The binder covers a surface made mostly of loops, edged by a few strand and helix residues, on an SCP domain-containing protein from Alphaproteobacteria. This surface mixes charged side chains, exposed backbone and nonpolar patches.

Target sequence: MSRQWARRVLGVVLLASAPAIMGASDFTGRFEQRVLAAHNRERSALGIAPLRWDPALAASARLWAAHLSASGRFEHAPERADEPQGENLWAGTRGYYGLEAMVDGWVREKRYFRPGTFPHNSTTGRVEDVGHYTQLVWRETRRVGCALASGTREDVLVCRYSEAGNYIGERPF

Starting binder, a nanobody (VHH): QLQLVESGGGLVQAGGSMRLSCAASRNTYNLVVGWHRQAPGKQRELVAKIHRGSTKYADSVKGRFTISRDNTKNTVYLQMNSLKVEDTAVYYCAAQEYKGLLQYWGQGTQVTVSS

Predicted complex (target, then binder):
Amino acid sequence: MSRQWARRVLGVVLLASAPAIMGASDFTGRFEQRVLAAHNRERSALGIAPLRWDPALAASARLWAAHLSASGRFEHAPERADEPQGENLWAGTRGYYGLEAMVDGWVREKRYFRPGTFPHNSTTGRVEDVGHYTQLVWRETRRVGCALASGTREDVLVCRYSEAGNYIGERPF
Amino acid sequence: QLQLVESGGGLVQAGGSMRLSCAASRNTYNLVVGWHRQAPGKQRELVAKIHRGSTKYADSVKGRFTISRDNTKNTVYLQMNSLKVEDTAVYYCAAQEYKGLLQYWGQGTQVTVSS
């Protein structure tokens, strides 16, 4: 039952007309910088300390992203004995979304966000509607590492966070 | 799929000690298990949490409360020492996944600290 936070976007070819698609082919040279900047843009707007990139989190994210891409499943990784890690997942049509658009899919949950203690942060009454956002802006989270896997039909982005956020009874910020 | 049952609450004088137990219907070793409390008129707050052997405490209880786990009994404990009137609350056991949002809650046990 860890599937509930998967965000899957099956795209329409609305981006096919955009000449400025900063496509997947441009990713590897700037991936870490772009993903980190997208997280920290929102955190900075809230006055929250920036996240730092963590290669170990990225390596663990890579393993899970590869698993999701190969299997076609879209679910959170099992909890393990190691250091607790938060996780945000995104999937969508291969090649249709840039990194910033993927992270913005999580940031847009802000429109349903209300201050308070987790899990009571959604104006919709469903924490699932804000849970990617609350992890992204979680004050006590200091590090992030992400990986993108491209399957035949979908791109899958996995981000791992430490300290893990979205903990019941704590405030995101 | 997972049931949690708290026990051990009751009345205690300020300065006293009490131990709460959270018995789980199955192994919770890979879940985060926490104690939360809700005083009258207040929001529920996290008191302590444990994941395997890693623990974290609210500032208001550091040094006085200890969370621990007995995996052979699928039970998590909260040892509460040097109790204060302000510790009066209903205490709830909860288990949660770090990466998902699936939560399991007990029914709660009342702790009353008298001066």

All structures and effects on binding described here are computed, not measured, so they may be mistaken. Residues are numbered sequentially along each chain, not by an antibody scheme. Each mutant is made from the best design so far and compared with it.

## Mutant 1: Y98->L

What happens when Y98->L replaces an aromatic side chain in the binder's CDR3 with a smaller, aliphatic one?

Result: The edit is predicted to strengthen binding greatly, and it is carried forward. Y98 lies against target P84 and A164, while its backbone forms a hydrogen bond with target E79. Leucine preserves all of this and also reaches target Y167. Elsewhere, binder L46 loses contact with target E170. A compact, branched side chain probably fits better than tyrosine among the nonpolar surfaces of proline, alanine and an aromatic ring.

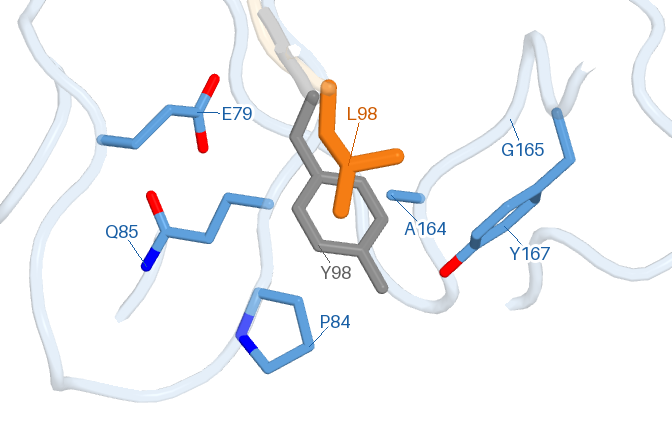
Y98->L is shown with the old side chain in gray, the new one in orange, and target residues including E79, P84, A164 and Y167 in blue. These views use one predicted model apiece and draw its polar contacts as dashes; only those that persist from model to model count as bonds in the text.

## Mutant 2: E97->Y

How does the design respond to E97->Y, which exchanges a CDR3 acid for a neutral ring?

Result: The modelled interaction gets weaker, so E97 stays. The glutamate rests against target E79, placing like charges close together. Tyrosine removes that pairing and still touches E79, which might have seemed helpful. The contacts do not explain the loss, but they show that an apparent charge conflict is not always worth removing.

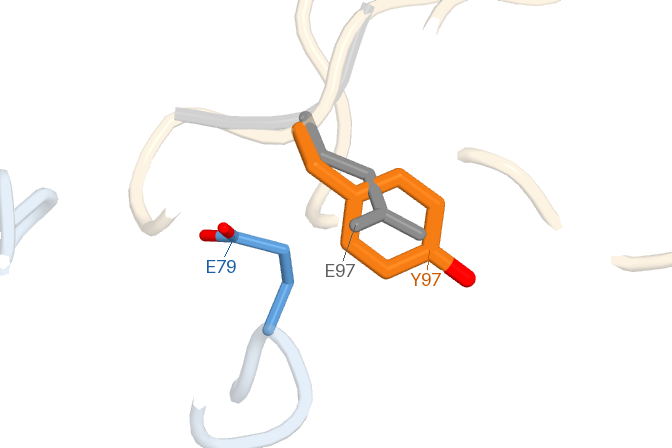
Binder edit E97->Y is shown beside target E79.

## Mutant 3: K99->H

What does K99->H do by putting a short imidazole side chain in place of a CDR3 lysine?

Result: This mutant underperforms badly in silico and is set aside. K99 extends along target A77, E79, Q85, E87 and R160. Its backbone hydrogen-bonds to target H76 and E79, and its amine forms a salt bridge with E79, although the positive R160 is also near. With histidine, no reliable binding arrangement is predicted, so new contacts cannot be described. A shorter, stiffer, mostly neutral side chain plausibly cannot follow lysine's path.

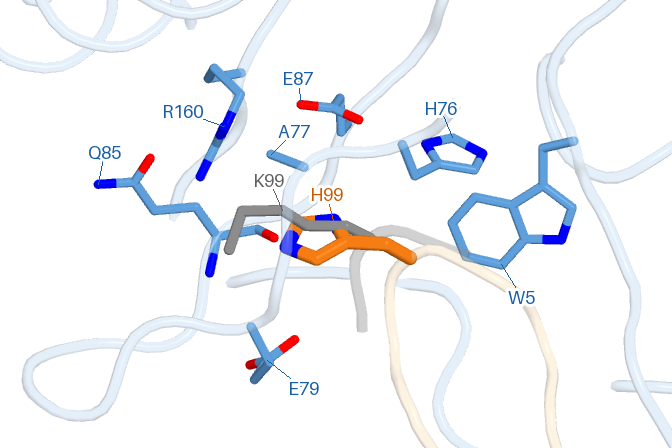
Binder edit K99->H appears with target residues including H76, E79, Q85, E87 and R160.

## Mutant 4: L102->D

Late in CDR3, L102->D turns a hydrophobic residue into a small acidic one. What follows?

Result: The change is predicted to stabilize the complex, and D102 joins L98 in the best design so far. Leucine sits against target R3, near the start of that chain, whereas aspartate only grazes target S2. No salt bridge with R3 appears, so the gain cannot be assigned to a new charge pair. One possibility is that this peripheral position is exposed to water and better suited to a polar residue.

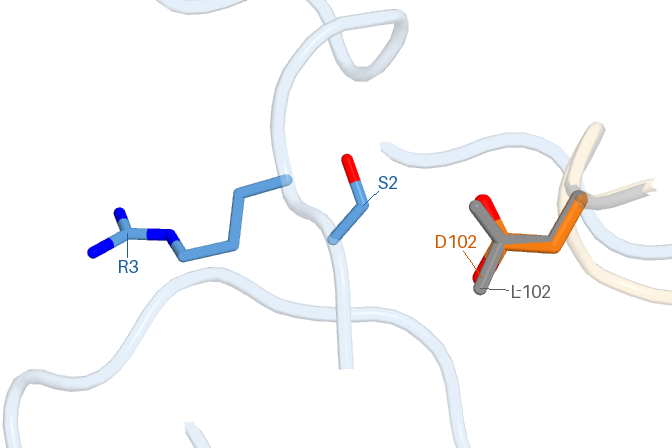
Binder edit L102->D is drawn with target S2 and R3.

## Mutant 5: G100->S

Does adding a small hydroxyl side chain to CDR3, through G100->S, alter the prediction?

Result: Predicted binding is about the same, and G100 is retained. Glycine makes only glancing contact with target W5, H76 and E79, while serine settles against H76. Binder K99 gains contact with H76 and a hydrogen bond to the backbone of target E83, and binder L101 reaches target N166. However, binder R52 loses its hydrogen bond to the backbone of target D82. There seems to be room for serine, but the added contacts bring no net benefit.

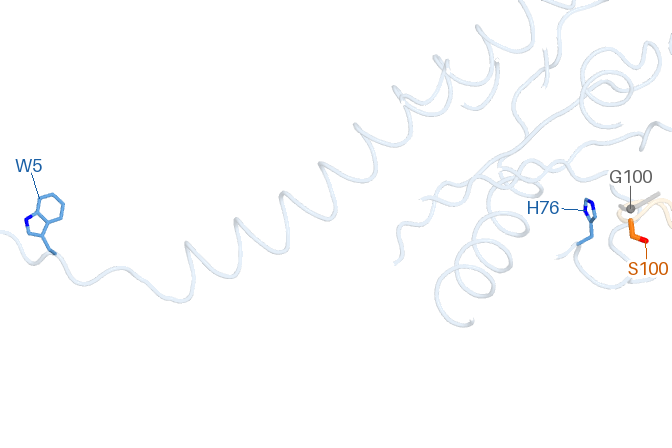
Binder edit G100->S is shown near target W5 and H76.

## Mutant 6: H51->F

In CDR2, H51->F substitutes a larger, nonpolar ring. How does it compare?

Result: The mutant performs about equally in silico, so H51 remains. Histidine touches target P84, and phenylalanine extends that contact to E79 and E83. Neighbouring binder R52 gives up its packing against target A81 but gains a hydrogen bond to the E79 backbone and a salt bridge with D82. Binder K99 picks up target H76, while binder N30 and L31 lose contact with target R80 and E79, respectively. These gains and losses may simply cancel.

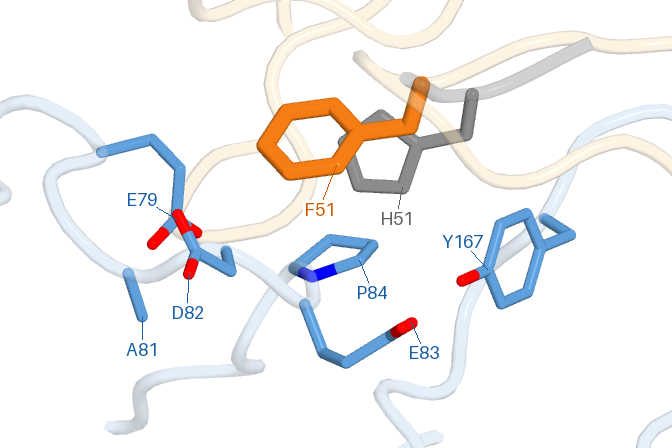
Binder edit H51->F appears with target residues including E79, A81, D82, E83 and P84.

## Mutant 7: K99->W

What is the effect of K99->W, which brings the largest aromatic side chain into CDR3?

Result: It is predicted to destabilize the complex severely, and lysine is kept. As with histidine, the binder cannot be placed on the target with confidence. It is therefore unclear what becomes of lysine's backbone hydrogen bonds to target H76 and E79, or its contacts with Q85 and E87. A broad, rigid indole is probably a poor match for a space occupied by a slender, flexible chain.

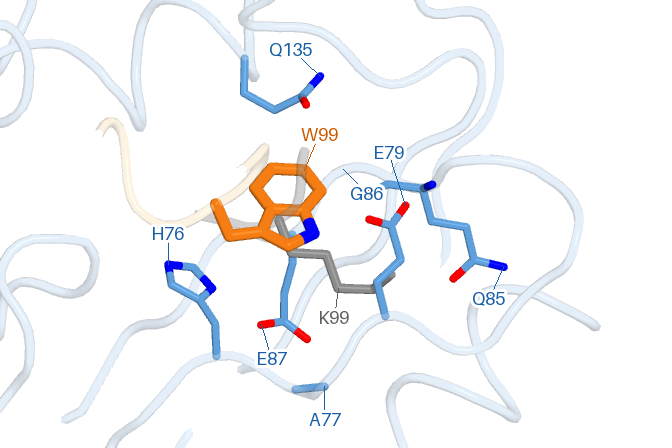
Binder edit K99->W is drawn with target residues including H76, E79, Q85, G86 and E87.

## Mutant 8: R52->G

R52->G removes a long, positively charged side chain from CDR2 altogether. How does the design fare?

Result: The modelled interaction gets much stronger, and G52 is carried forward with L98 and D102. Arginine leans on target A81 and hydrogen-bonds to the backbone of A81 and D82, whereas glycine scarcely reaches A81. In CDR3, binder K99 gains contact with target H76 and a hydrogen bond to the E83 backbone, while losing its salt bridge with E79.

Removing bulk or freeing the CDR2 backbone may let the binder sit more comfortably against this target loop. That is only an inference: the same K99 gains accompany G100->S without improving it, so they are unlikely to be the whole explanation.

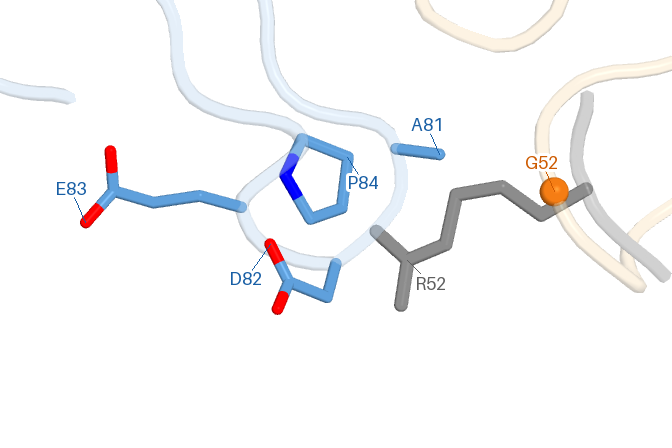
Binder edit R52->G is shown alongside target A81, D82, E83 and P84.

## Mutant 9: L98->F

What happens when L98->F returns an aromatic ring to this CDR3 position, now without a hydroxyl?

Result: Phenylalanine is predicted to weaken binding, so L98 stays. The ring keeps leucine's contacts with target P84, A164 and Y167 and adds Q85 and G86, and the backbone hydrogen bond to E79 survives. Next door, binder K99 shifts a hydrogen bond from the backbone of target E83 to that of Q85 and no longer has its charge near R160. Leucine outranks both aromatic residues tried here, which suggests that shape matters more than how much of the target is touched.

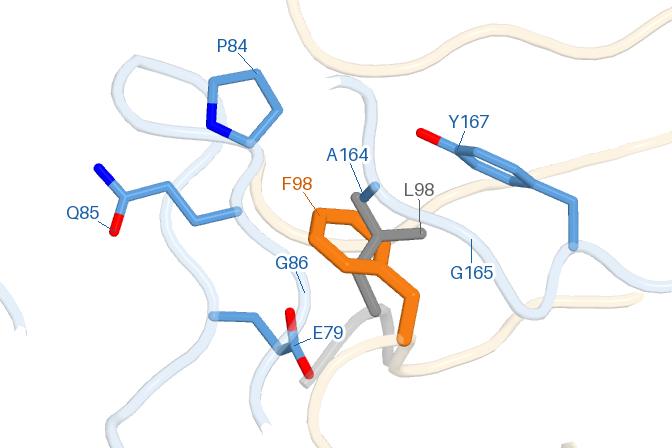
Binder edit L98->F appears with target residues including P84, Q85, G86, A164 and Y167.

## Mutant 10: N30->D

N30->D gives a CDR1 residue a negative charge with little change in shape. Does it matter?

Result: The modelled interaction is essentially unchanged, and N30 is kept. Both residues lie against target E79 and R80 and hydrogen-bond to the backbone of A81. The mutant also gains a hydrogen bond from the backbone of binder G100 to target E79. With both an acid and a base nearby on the target, the new charge may be neither favored nor penalized overall.

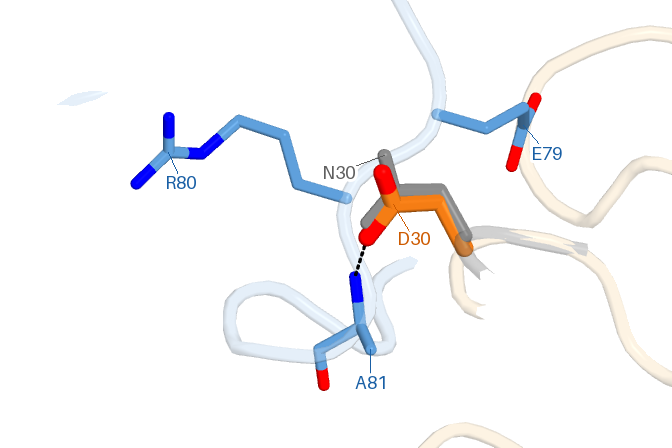
Binder edit N30->D is drawn beside target E79, R80 and A81.

## Mutant 11: K99->P

How does K99->P, which constrains the CDR3 backbone with a ring, affect the complex?

Result: Binding is predicted to weaken sharply, and the edit is dropped. Proline touches target H76, G86 and E87 but loses lysine's contacts with A77, E79, Q85 and R160. The backbone hydrogen bonds to H76 and E79 vanish, as does the bond to E83. Binder N30 also loses its hold on target E79 and R80 and its hydrogen bond to A81, though it now rests on A81, and binder L46 meets target G169 and E170. Proline has neither a backbone NH nor lysine's reach, which probably accounts for much of the disruption.

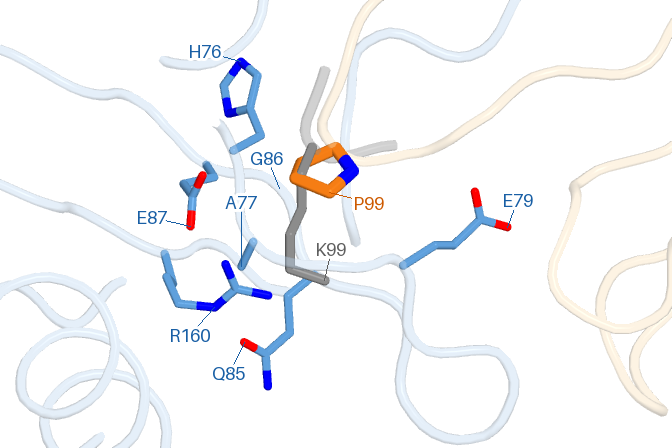
Binder edit K99->P is shown with target residues including H76, E79, G86 and E87.

## Mutant 12: K99->Y

Tyrosine offers a ring with a polar tip. What does K99->Y do in CDR3?

Result: The mutant underperforms in silico, so lysine again remains. Tyrosine preserves the backbone hydrogen bonds to target H76 and E79 and most of the packing, and it adds G86. It loses the hydrogen bond to the E83 backbone and the contact with R160. Binder L31 and E97 also part from target E79, and N30 from R80. The surviving backbone bonds may explain why the penalty is milder than for proline, while lysine's flexible, charged chain still seems the better fit.

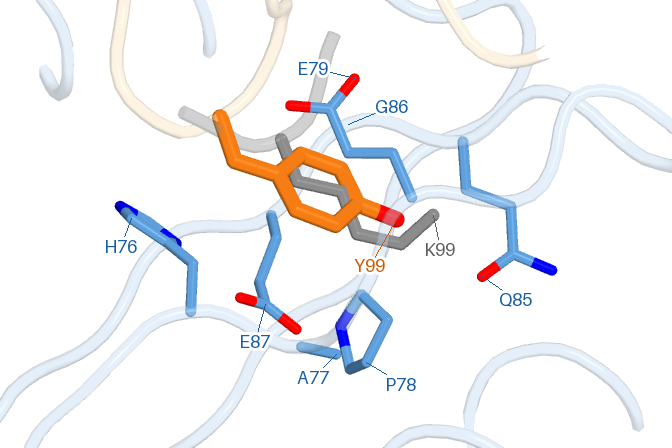
Binder edit K99->Y appears with target residues including H76, A77, E79, Q85 and E87.

## Mutant 13: L101->I

L101->I moves the branch point of a CDR3 side chain closer to the backbone. What is the outcome?

Result: Predicted stability hardly changes, and L101 is retained. Leucine contacts target W5, F118, V127 and E128, whereas isoleucine keeps only V127. Binder K99 loses contact with target H76, and the backbone of binder G100 gains a hydrogen bond to target E79. That bond may compensate, or leucine's wider contacts may contribute less than they appear to.

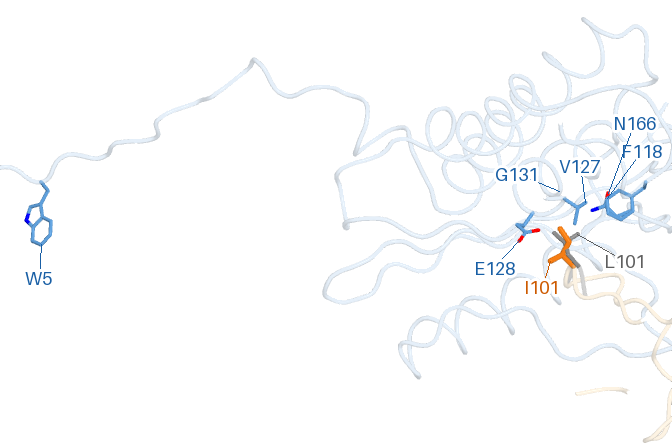
Binder edit L101->I is drawn with target residues including W5, F118, V127 and E128.

## Mutant 14: Y29->F

What comes of removing a hydroxyl group from CDR1 with Y29->F?

Result: The two designs are about level in silico, so Y29 stays. Either ring rests against target A81, and no other contacts change. The ring apparently provides this contact with little help from the hydroxyl.

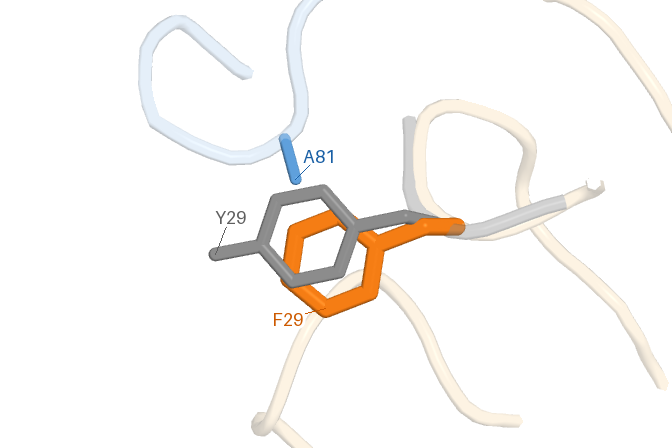
Binder edit Y29->F is shown next to target A81.

## Mutant 15: D102->S

How does the design respond when D102->S makes this CDR3 residue neutral while leaving it small and polar?

Result: Binding is predicted to stay much the same, and D102 is kept. Aspartate only brushes target S2 and R3, and serine is similarly distant from M1 and S2. This suggests that the earlier gain from L102->D comes from replacing leucine with something small and polar, and does not require a negative charge.

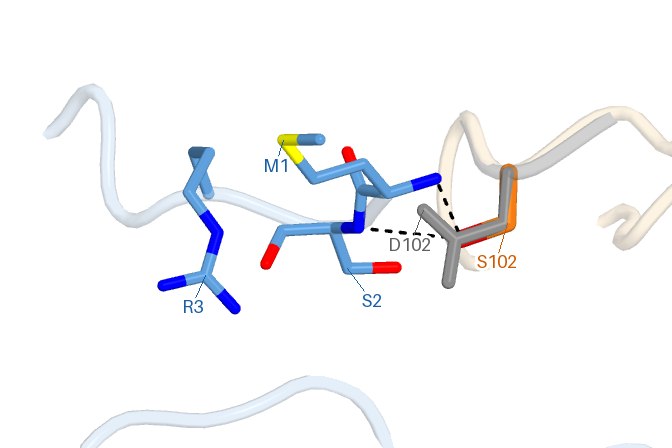
Binder edit D102->S appears with target M1, S2 and R3.

## The resulting design

The best design overall carries R52->G/Y98->L/L102->D. It far outperforms the starting nanobody in silico, and its interface is predicted with confidence.

Final sequence: QLQLVESGGGLVQAGGSMRLSCAASRNTYNLVVGWHRQAPGKQRELVAKIHGGSTKYADSVKGRFTISRDNTKNTVYLQMNSLKVEDTAVYYCAAQELKGLDQYWGQGTQVTVSS

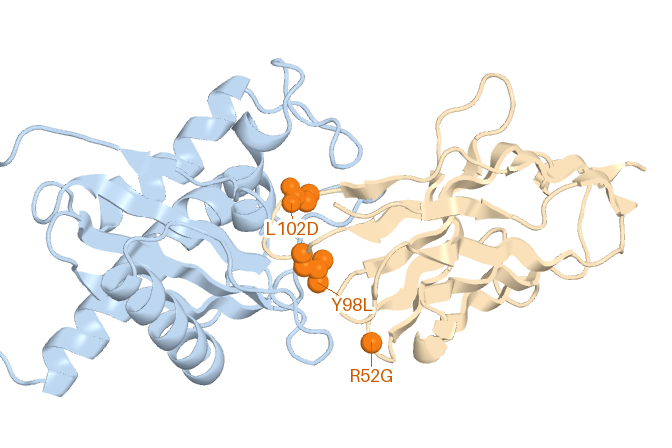
The whole final complex is shown with the target in pale blue, the binder in pale orange and the edits R52->G/Y98->L/L102->D as orange spheres.

## What this target wants from a binder

The predictions favor an interface centred on CDR3, with the backbone of binder positions 98 and 99 hydrogen-bonded to the target loop containing H76 and E79. Position 99 prefers lysine, whose long, flexible chain runs along that loop to target E87. Position 98 prefers leucine, set against target P84, A164 and Y167.

Around this centre, binder Q96 hydrogen-bonds to the backbone of target N166 and I168. Binder V32, H36, Q103 and W105 cover target Y167 and I168, and binder K49 and K56 pair with target E170. These positions are not varied, so their importance is inferred from the structure alone.

Toward the edges, the predictions favor glycine over arginine at binder position 52 and a small polar residue over leucine at 102. The modest substitutions tried at 29, 30, 51, 100 and 101 are tolerated without benefit. The choices to avoid, on these predictions, are aromatic rings at 98, tyrosine at 97 or 99, and above all histidine, tryptophan or proline at 99.